Interviewer: The target is a NIPSNAP domain-containing protein from Trypanosomatidae, possibly just one domain of it, and the binder is a nanobody, numbered sequentially along its chain.

Target: MLRLCARHLGDAKSASHVYELRTYVVAPEKYDSFHQLSMKYMPQRPCIGICQGCWTVQLGGVNQYIQIWRYENLKHRYDCRKQVEQDQEWLRTYVKPADDMMISKSNTLLRLVYREGNASTQSYKYLMQVSPHKEVELSGPSATLAATFQVIVGEEEGKYIHLVKGHKLDDVIPVTPTLGCSSKIMGPVRWSSTMNCLWR

Starting nanobody: QVQLQESGGGLVQAGGSLRLSCAASGSTSSIIMMGWYRQAPGKQRELVAVISPRGTYYADSVKGRFTISRDNAKNTVYLQMDSLRPEDTAVYYCNAVALIGFFEEYWGQGTQVTVSS

Modelled complex:
């Protein structure tokens, strides 16, 4: 699938947007239930922020979900969160059950440094690397840098987060561990189609 | 894949009204959210309004003056713009988010809105 409209956004200007990385650690005995809850309800979330991706961590952490959200600014984020907090059906059906399954939640504020221009709908595996370096060394020609962010607020402030993608897990494994970096290997969450799509 | 076509832009005097349309075609059953953004010359693109099954959202600068709505039979989303001001002058872009295993984002080509004083 082709994202033709990304060119119309003026990719160099998307650096004005703010991004939020959210990390959820789910109780081991509740992980499958959390996954099923998320597959059912997350596409219907009342927040109007644009989700840039949701992943399960396969290596570098266990029972973890990673999400990246894009907002126009912090005011937009505030408005979206207020909308969520005021939606009683959403709180009852998703938030309360989900919170009962989580061990911890954390977030950091990011700014976009780089994003590839031509996204694909192909299924990829990802490496998320937190690094003190703005540049990233790819493991080989089968790996592609999807995006780089800089942490503005939160843990690892000032460091960079690189999202590297490839077709197989072996394509995204760092060839040589880099001092000061930490990494997670992740697979994208594939939500099922829902009957609540806008055009039913 | 999804294609979006905007229409309804043009020149209008301050205080006037204009209605933008965004027709969606292709794999439209996967669309879970649509919206409007705008970009004035020399400024960053900004969110104007969003519609989803769970409701609508408006930027503060247009709240009370603009209304987003939908016509499911025509796979079309509208932006009714009332009480227009010169600062509303911009290219308006339609945006759609589809769920095809994961989120995909689509954009229209844009339609010019010019509000004269």
């Amino acid at each position: 699938m082709l994202r033709l409209c990304a060119r119309h956004l003026g990719d160099a200007k998307s650096a004005s947007h703010v991004y939020e990385l959210r990390t959820y650690v789910v109780a081991p005995e509740k992980y499958d239930s959390f996954h099923q809850l998320s597959m059912k309800y997350m596409p219907q979330r009342p927040c109007i922020g644009i989700c840039q991706g949701c992943w399960t961590v396969q290596l570098g952490g266990v029972n973890q979900y990673i999400q990246i959200w894009r907002y126009e600014n912090l005011k937009h984020r505030y408005d979206c969160r207020k909308q969520v907090e005021q939606d009683q059906e959403w709180l009852r059906t998703y938030v309360k059950p989900a919170d009962d399954m989580m061990i911890s939640k954390s977030n950091t504020l990011l700014r976009l440094v780089y994003r590839e221009g031509n996204a694909s709908t192909q299924s990829y595996k990802y490496l998320m690397q937190v690094s003190p370096h703005k540049e990233v060394e790819l493991s080989g020609p089968s790996a592609t840098l999807a995006a780089t962010f800089q942490v503005i607020v939160g843990e690892e402030e000032g460091k960079y987060i690189h999202l590297v993608k490839g077709h197989k897990l072996d394509d995204v494994i760092p060839v040589t561990p880099t001092l000061g970096c930490s990494s997670k290997i992740m697979g994208p969450v594939r939500w099922s189609s829902t009957m609540n799509c806008l055009w039913r | 894949q999804v294609q979006l076509q905007e229409s309804g832009g043009g020149l209008v005097q301050a205080g006037g009204s204009l209605r933008l349309s965004c027709a969606a075609s292709g794999s439209t059953s996967s669309i879970i959210m649509m919206g409007w953004y705008r970009q004035a010359p020399g400024k960053q693109r900004e969110l104007v309004a969003v519609i989803s099954p769970r409701g609508t959202y408006y930027a503060d600068s247009v709240k009370g003056r603009f209304t987003i709505s939908r016509d499911n039979a025509k796979n079309t989303v509208y932006l009714q713009m009332d009480s227009l001001r010169p600062e509303d002058t911009a290219v308006y872009y339609c945006n759609a988010v589809a769920l095809i295993g994961f989120f995909e984002e689509y954009w229209g080509q844009g339609t010019q809105v010019t509000v004269s004083s």

Where is the site?

Designer: It spans several helices, strands and loops of the target, including the stretch from Pro43 to Cys51 and the C-terminal tail. All structures and outcomes here are computed, and no experiment confirms them. Each trial is compared with the parent, the best design so far.

Interviewer: Trial 1 puts proline in place of both Ile31 in CDR1 and Phe103 in CDR3.

Designer: Ile31 packs against the target's Leu198 and shares a backbone hydrogen bond with it, while Phe103 rests on the target's Cys51 and Trp191. The pair is predicted to destabilize the complex greatly, leaving no reliable pose. Proline lacks both a backbone NH and an aromatic face, so either site could be responsible.

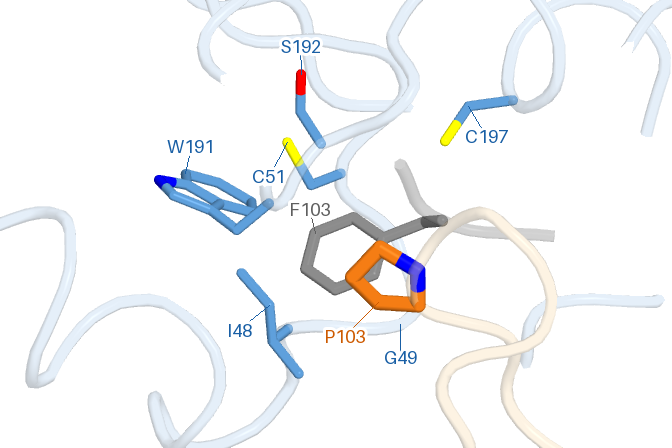
Proline in place of Phe103 near the target's Cys51 and Trp191, with the old side chain gray, the new one orange and target residues blue. In every panel, a dashed line is a polar contact in that particular model; the text counts only contacts that most of the models share.

Interviewer: What about phenylalanine in place of Met34, in CDR1?

Designer: Met34 lies against the target's Leu198 and Trp199. The mutant is far inferior by the score, and its placement is uncertain. A rigid ring probably cannot fit where flexible methionine does.

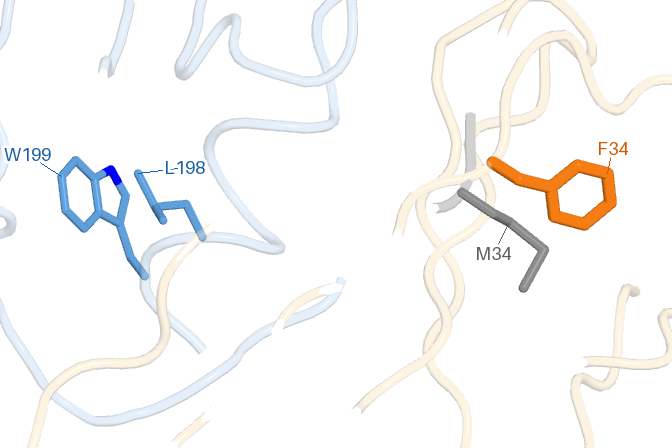
Phenylalanine in place of Met34, with the target's Leu198 and Trp199.

Interviewer: Trial 3 has alanine in place of Ser29 and proline in place of Gly101.

Designer: Ser29 in CDR1 grazes the target's Cys197, and Gly101 in CDR3 makes a backbone hydrogen bond to the target's Trp191. Together the mutations are predicted to stabilize the complex, and both enter the parent. Ala29 still grazes Cys197, Pro101 only brushes target residues 189 to 191, and the binder's Val97 gains contact with the target's Gly49. Proline may stiffen the loop, but neither mutation is tested alone.

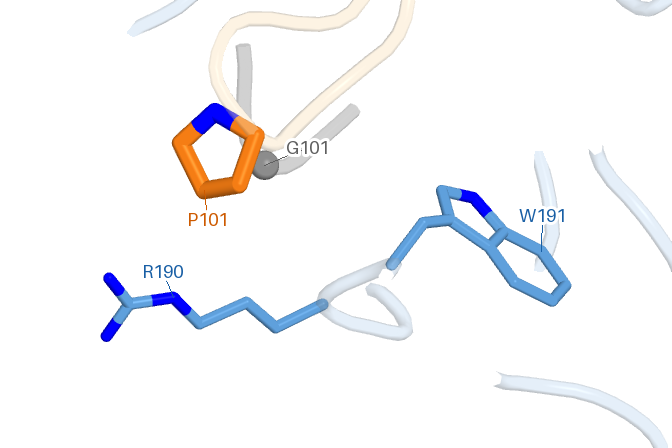
Proline in place of Gly101, beside the target's Arg190 and Trp191.

Interviewer: And valine in place of Leu99, with tryptophan in place of Phe103?

Designer: In this parent's CDR3, Leu99 touches the target's Pro43 and Trp191, and Phe103 its Ile48, Cys51 and Trp191. The result is superior by the score, so both carry forward. Val99 meets the target's Trp191 and Met195. Trp103 keeps the old contacts and adds a backbone hydrogen bond involving the target's Thr121, though the binder's Val97 and Glu104 lose contacts. A larger ring beside a smaller neighbor may fill this hydrophobic patch better.

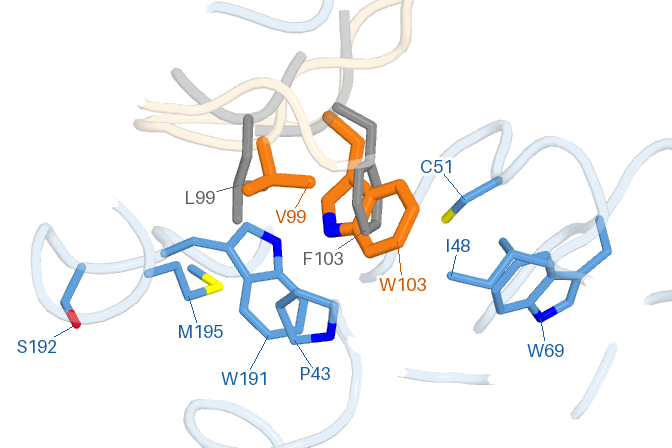
Valine in place of Leu99 and tryptophan in place of Phe103, near the target's Ile48, Cys51, Trp191 and Met195.

Interviewer: Trial 5 moves to CDR2, with histidine in place of Arg54.

Designer: Arg54 forms a salt bridge with the target's Asp87, and lies against the target's Gln44, hydrogen bonding to its backbone. Histidine is predicted to destabilize the complex severely and yields no dependable pose. Shorter and mostly neutral, it probably cannot maintain the bridge.

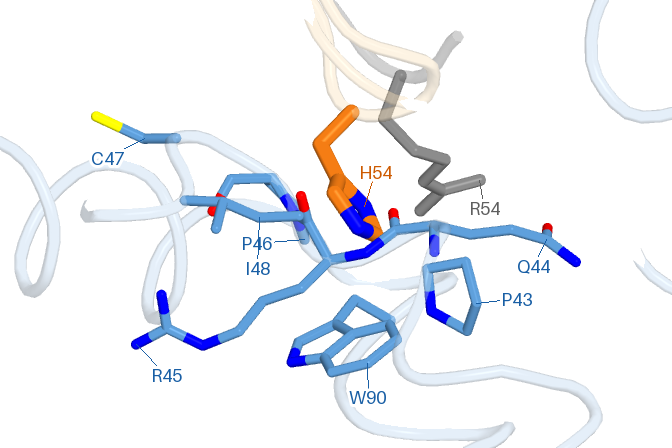
Histidine in place of Arg54, overlaid on the parent's pose near the target's Gln44 and Pro46.

Interviewer: How does glutamate in place of Ile51 fare?

Designer: This CDR2 residue has only a glancing contact with the target's Trp199. The mutant is much inferior by the score, with no convincing pose. So light a contact doesn't explain that, but a charge here may disturb the nanobody's own core.

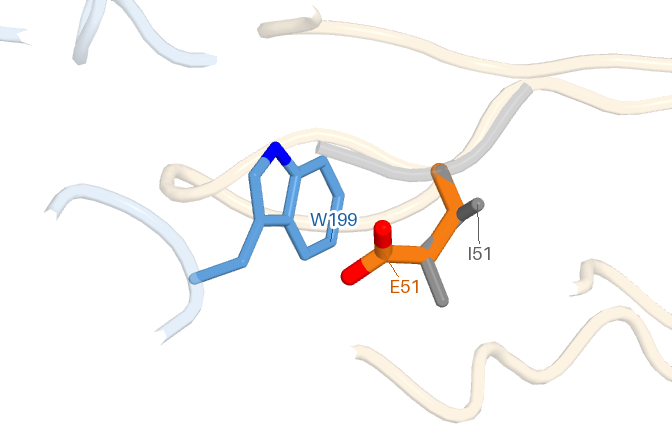
Glutamate in place of Ile51, overlaid on the parent's pose with the target's Trp199.

Interviewer: Trial 7 combines valine in place of Pro53 with glutamine in place of Glu105.

Designer: Pro53 in CDR2 sits against the target's Leu198 and Trp199, and Glu105 in CDR3 pairs with the target's Arg70. The combination is predicted to destabilize the complex heavily, and no clear pose emerges. Neutral glutamine cannot form that salt bridge, a plausible cause, though valine may contribute.

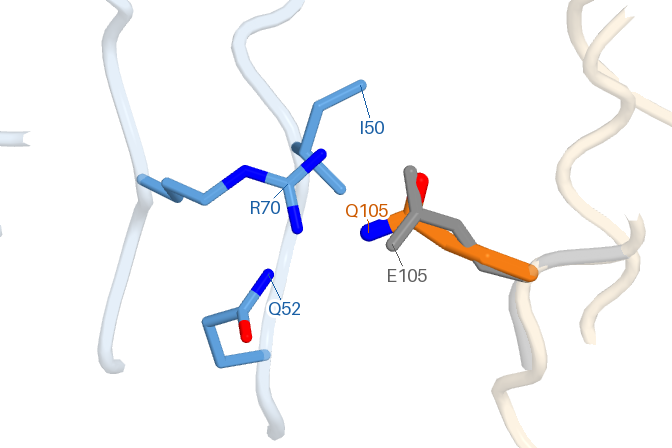
Glutamine in place of Glu105, overlaid on the parent's pose near the target's Ile50 and Arg70.

Interviewer: What of tyrosine in place of Met33 and glutamate in place of Pro101?

Designer: Met33 in CDR1 touches the target's Ile48. In the current parent, Pro101 rests on the target's Arg190 and has a backbone hydrogen bond with Trp191. By the score this variant is far inferior, and it cannot be placed reliably. Crowding by tyrosine or a looser CDR3 could explain it.

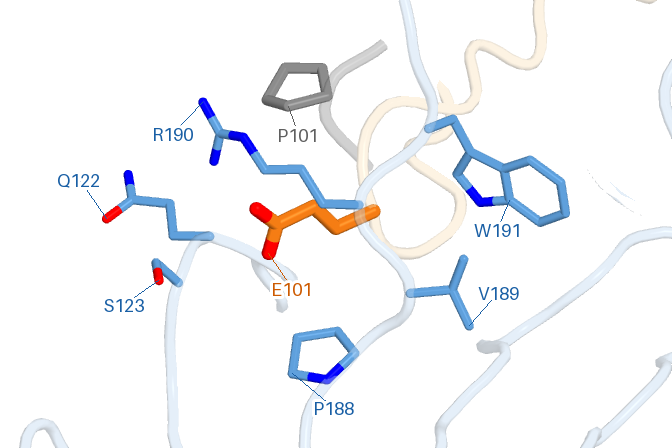
Glutamate in place of Pro101, overlaid on the parent's pose by the target's Arg190 and Trp191.

Interviewer: Trial 9 has threonine in place of Ile51 and phenylalanine in place of Arg54.

Designer: Ile51 skims the target's Trp199, and Arg54 engages its Gln44 and Asp87. The mutations are predicted to destabilize the complex sharply, with the pose unresolved. Phenylalanine offers Asp87 no charge, and threonine may weaken the binder's internal packing.

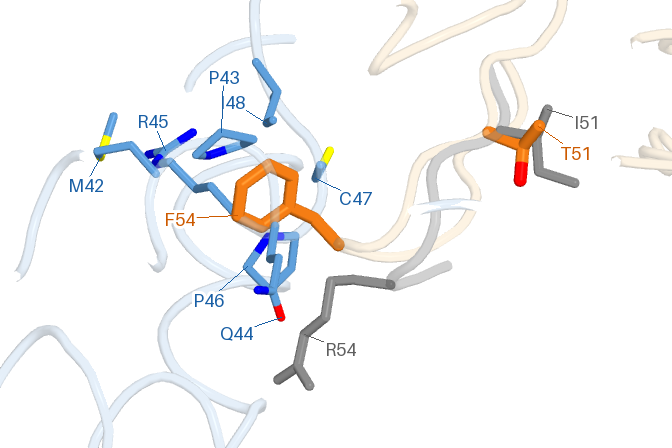
Threonine in place of Ile51 and phenylalanine in place of Arg54, overlaid on the parent's pose near target residues Met42 to Ile48.

Interviewer: And tryptophan in place of Ile32, with glutamine in place of Arg54?

Designer: Ile32 in CDR1 contacts the target's Pro43 and Leu198, while Arg54 holds the salt bridge to Asp87. This pair is far inferior by the score and has no trustworthy pose. Glutamine can hydrogen bond but is uncharged, which may matter, as may tryptophan's bulk.

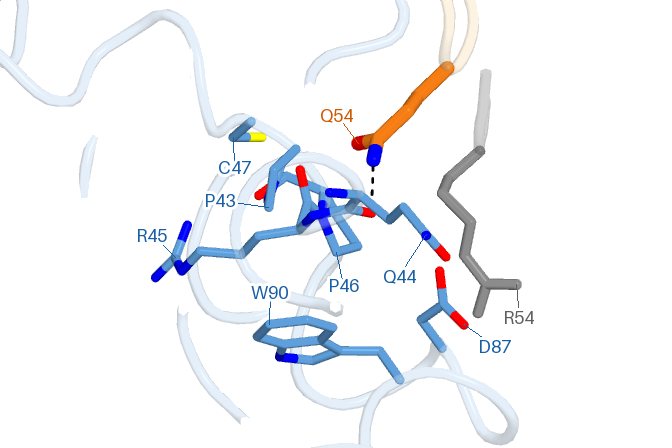
Glutamine in place of Arg54, with the target's Gln44, Pro46 and Asp87.

Interviewer: Trial 11 puts proline in place of Tyr57.

Designer: This CDR2 tyrosine lies against the target's helical His76 and Asp79, hydrogen bonding to the latter. A large destabilization of the complex is predicted, without a settled pose. Proline removes the ring and hydroxyl, and may distort the backbone too.

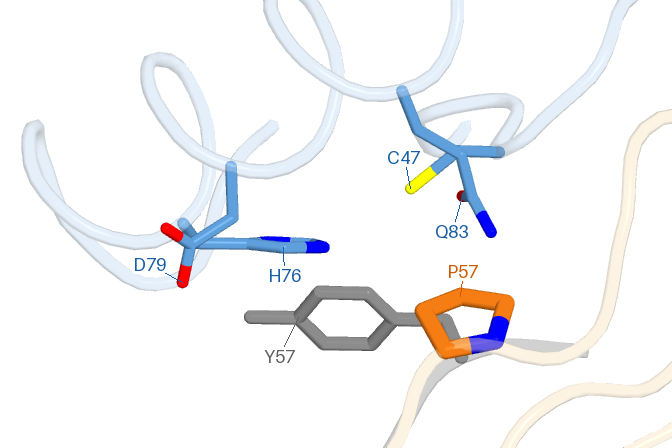
Proline in place of Tyr57, overlaid on the parent's pose by the target's His76 and Asp79.

Interviewer: What happens with isoleucine in place of Pro53?

Designer: Pro53 rests on the target's Leu198 and Trp199. Isoleucine is predicted to stabilize the complex and joins the parent. It contacts the target's Gln44, Asn196 and Cys197 instead, while the binder's Ile32 gains Asn196 and Trp103 gains Pro43. Its longer reach may help span two target loops. Valine's earlier result came with a second mutation, so the two aren't directly comparable.

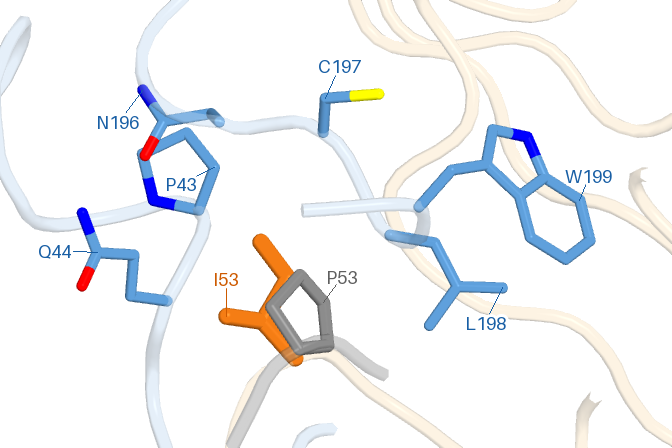
Isoleucine in place of Pro53, among the target's Gln44, Asn196, Cys197 and Leu198.

Interviewer: Trial 13 has tyrosine in place of Trp103.

Designer: Trp103 now nestles among the target's Met42, Pro43, Cys51, Trp69 and Trp191. Tyrosine is far inferior by the score, with no credible pose. Phenylalanine served in earlier parents, so the trouble may be a hydroxyl in a hydrophobic pocket as well as the smaller ring.

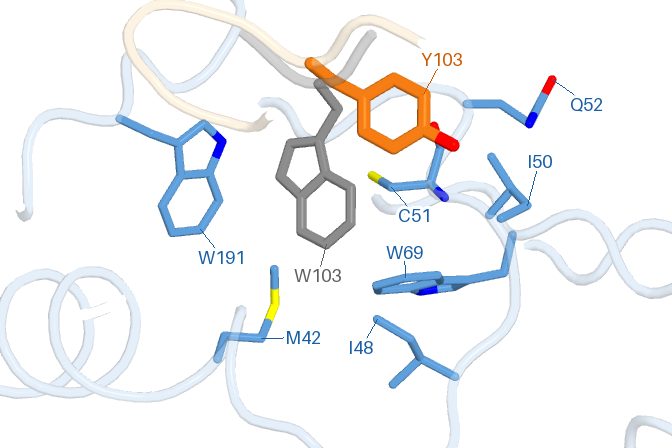
Tyrosine in place of Trp103, overlaid on the parent's pose among the target's Met42, Cys51, Trp69 and Trp191.

Interviewer: And phenylalanine in place of Tyr57, with aspartate in place of Phe102?

Designer: Tyr57 touches the target's Cys47 and His76 and hydrogen bonds to Asp79. Phe102 in CDR3 covers the target's Thr121, Ser123 and Pro188 to Arg190. The pair is predicted to destabilize the complex greatly, leaving the pose in doubt. One mutation removes a hydroxyl and the other a broad nonpolar surface, and either loss could suffice.

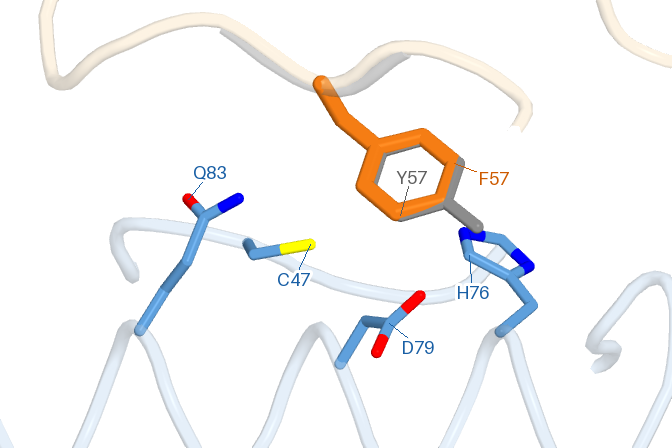
Phenylalanine in place of Tyr57, overlaid on the parent's pose near the target's Cys47, His76 and Asp79.

Interviewer: Trial 15 puts tyrosine in place of Ser52 and valine in place of Arg54.

Designer: Ser52 in CDR2 lightly touches the target's Arg45, Pro46 and Leu198, while Arg54 meets its Gln44, Pro46 and Asp87. The variant is much inferior by the score. The pose shifts, Tyr52 settles on the target's Cys47, and Val54 makes only faint contacts. The lost salt bridge fits the other results at position 54, though tyrosine's bulk may also displace the binder.

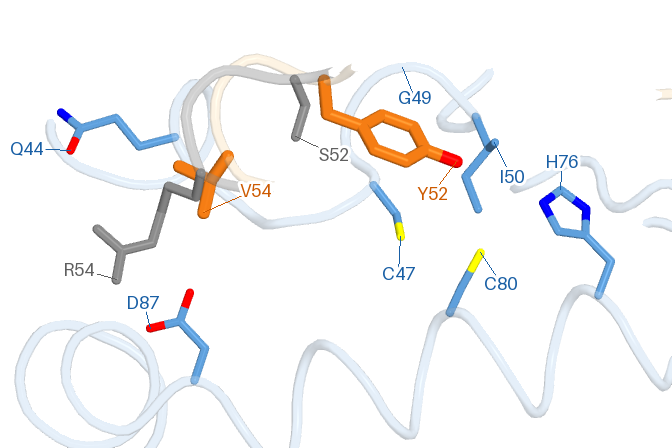
Tyrosine in place of Ser52 and valine in place of Arg54, with the target's Gln44, Cys47 and Asp87.

Interviewer: How about tyrosine in place of Ile32 and arginine in place of Ile53?

Designer: Ile32 contacts the target's Pro43 and Asn196, and Ile53 its Gln44, Asn196 and Cys197. This is inferior by the score, though less drastically. Tyr32 hydrogen bonds to the target's backbone at Pro43 and Arg45. Arg53 does so at Met195 and lies against the target's Arg200. The binder's Ile100, however, loses the target's Trp191 and Ser192. Lost packing and neighboring positive charges may outweigh the new bonds.

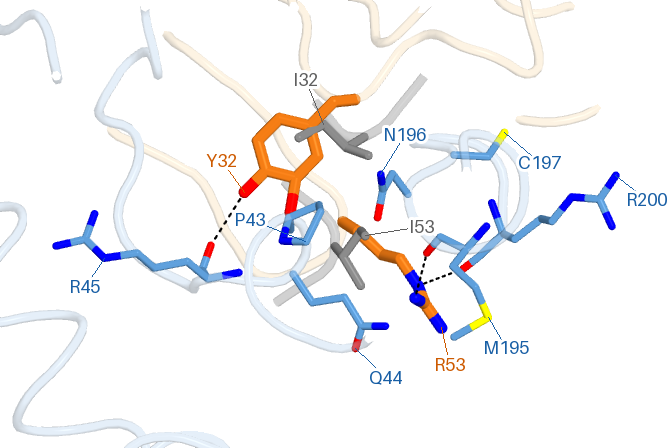
Tyrosine in place of Ile32 and arginine in place of Ile53, near the target's Pro43, Arg45, Met195 and Arg200.

Interviewer: Trial 17 has proline in place of Ile31 and valine in place of Pro101.

Designer: Ile31 and Pro101 make backbone hydrogen bonds to the target's Leu198 and Trp191, respectively. The mutations are predicted to destabilize the complex strongly. Both bonds vanish: Pro31 bonds to the target's Trp199 instead, and Val101 touches its Thr121. The binder's Met34 also loses Leu198 and Trp199. The grip on the tail seems disrupted, possibly by either mutation.

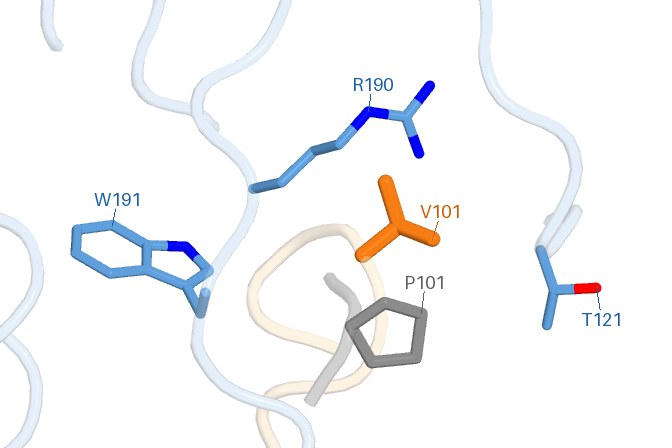
Valine in place of Pro101, with the target's Thr121, Arg190 and Trp191.

Interviewer: Which design is best overall?

Designer: The one from trial 12, carrying Ala29, Ile53, Val99, Pro101 and Trp103. It is far superior to the start by the score, and its interface is predicted with confidence.

Its sequence: QVQLQESGGGLVQAGGSLRLSCAASGSTASIIMMGWYRQAPGKQRELVAVISIRGTYYADSVKGRFTISRDNAKNTVYLQMDSLRPEDTAVYYCNAVAVIPFWEEYWGQGTQVTVSS

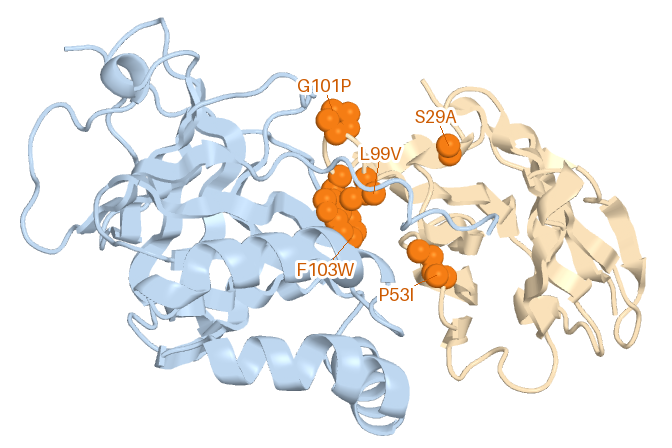
The whole final complex, with the target pale blue, the binder pale orange and side chains that differ from the start as orange spheres.

Interviewer: What does this target want from a binder?

Designer: The predictions favor hydrophobic packing flanked by polar anchors. Around the target's Trp191, they favor tryptophan at binder position 103, with Val99, Pro101 and Phe102 alongside, though those three were changed only in combinations. Along the tail, they favor Ile31 with its backbone bond to Leu198, flexible Met34 and isoleucine at 53. The likely polar anchors are the binder's Arg54 to the target's Asp87, Tyr57 to Asp79 and, less certainly, Glu105 to the target's Arg70.

They argue against removing the charge at 54, phenylalanine at 34, glutamate at 51, tyrosine at 103 and proline at 57 or, on paired evidence only, at 31. Extra hydrogen bonds do not appear to help when packing is lost elsewhere.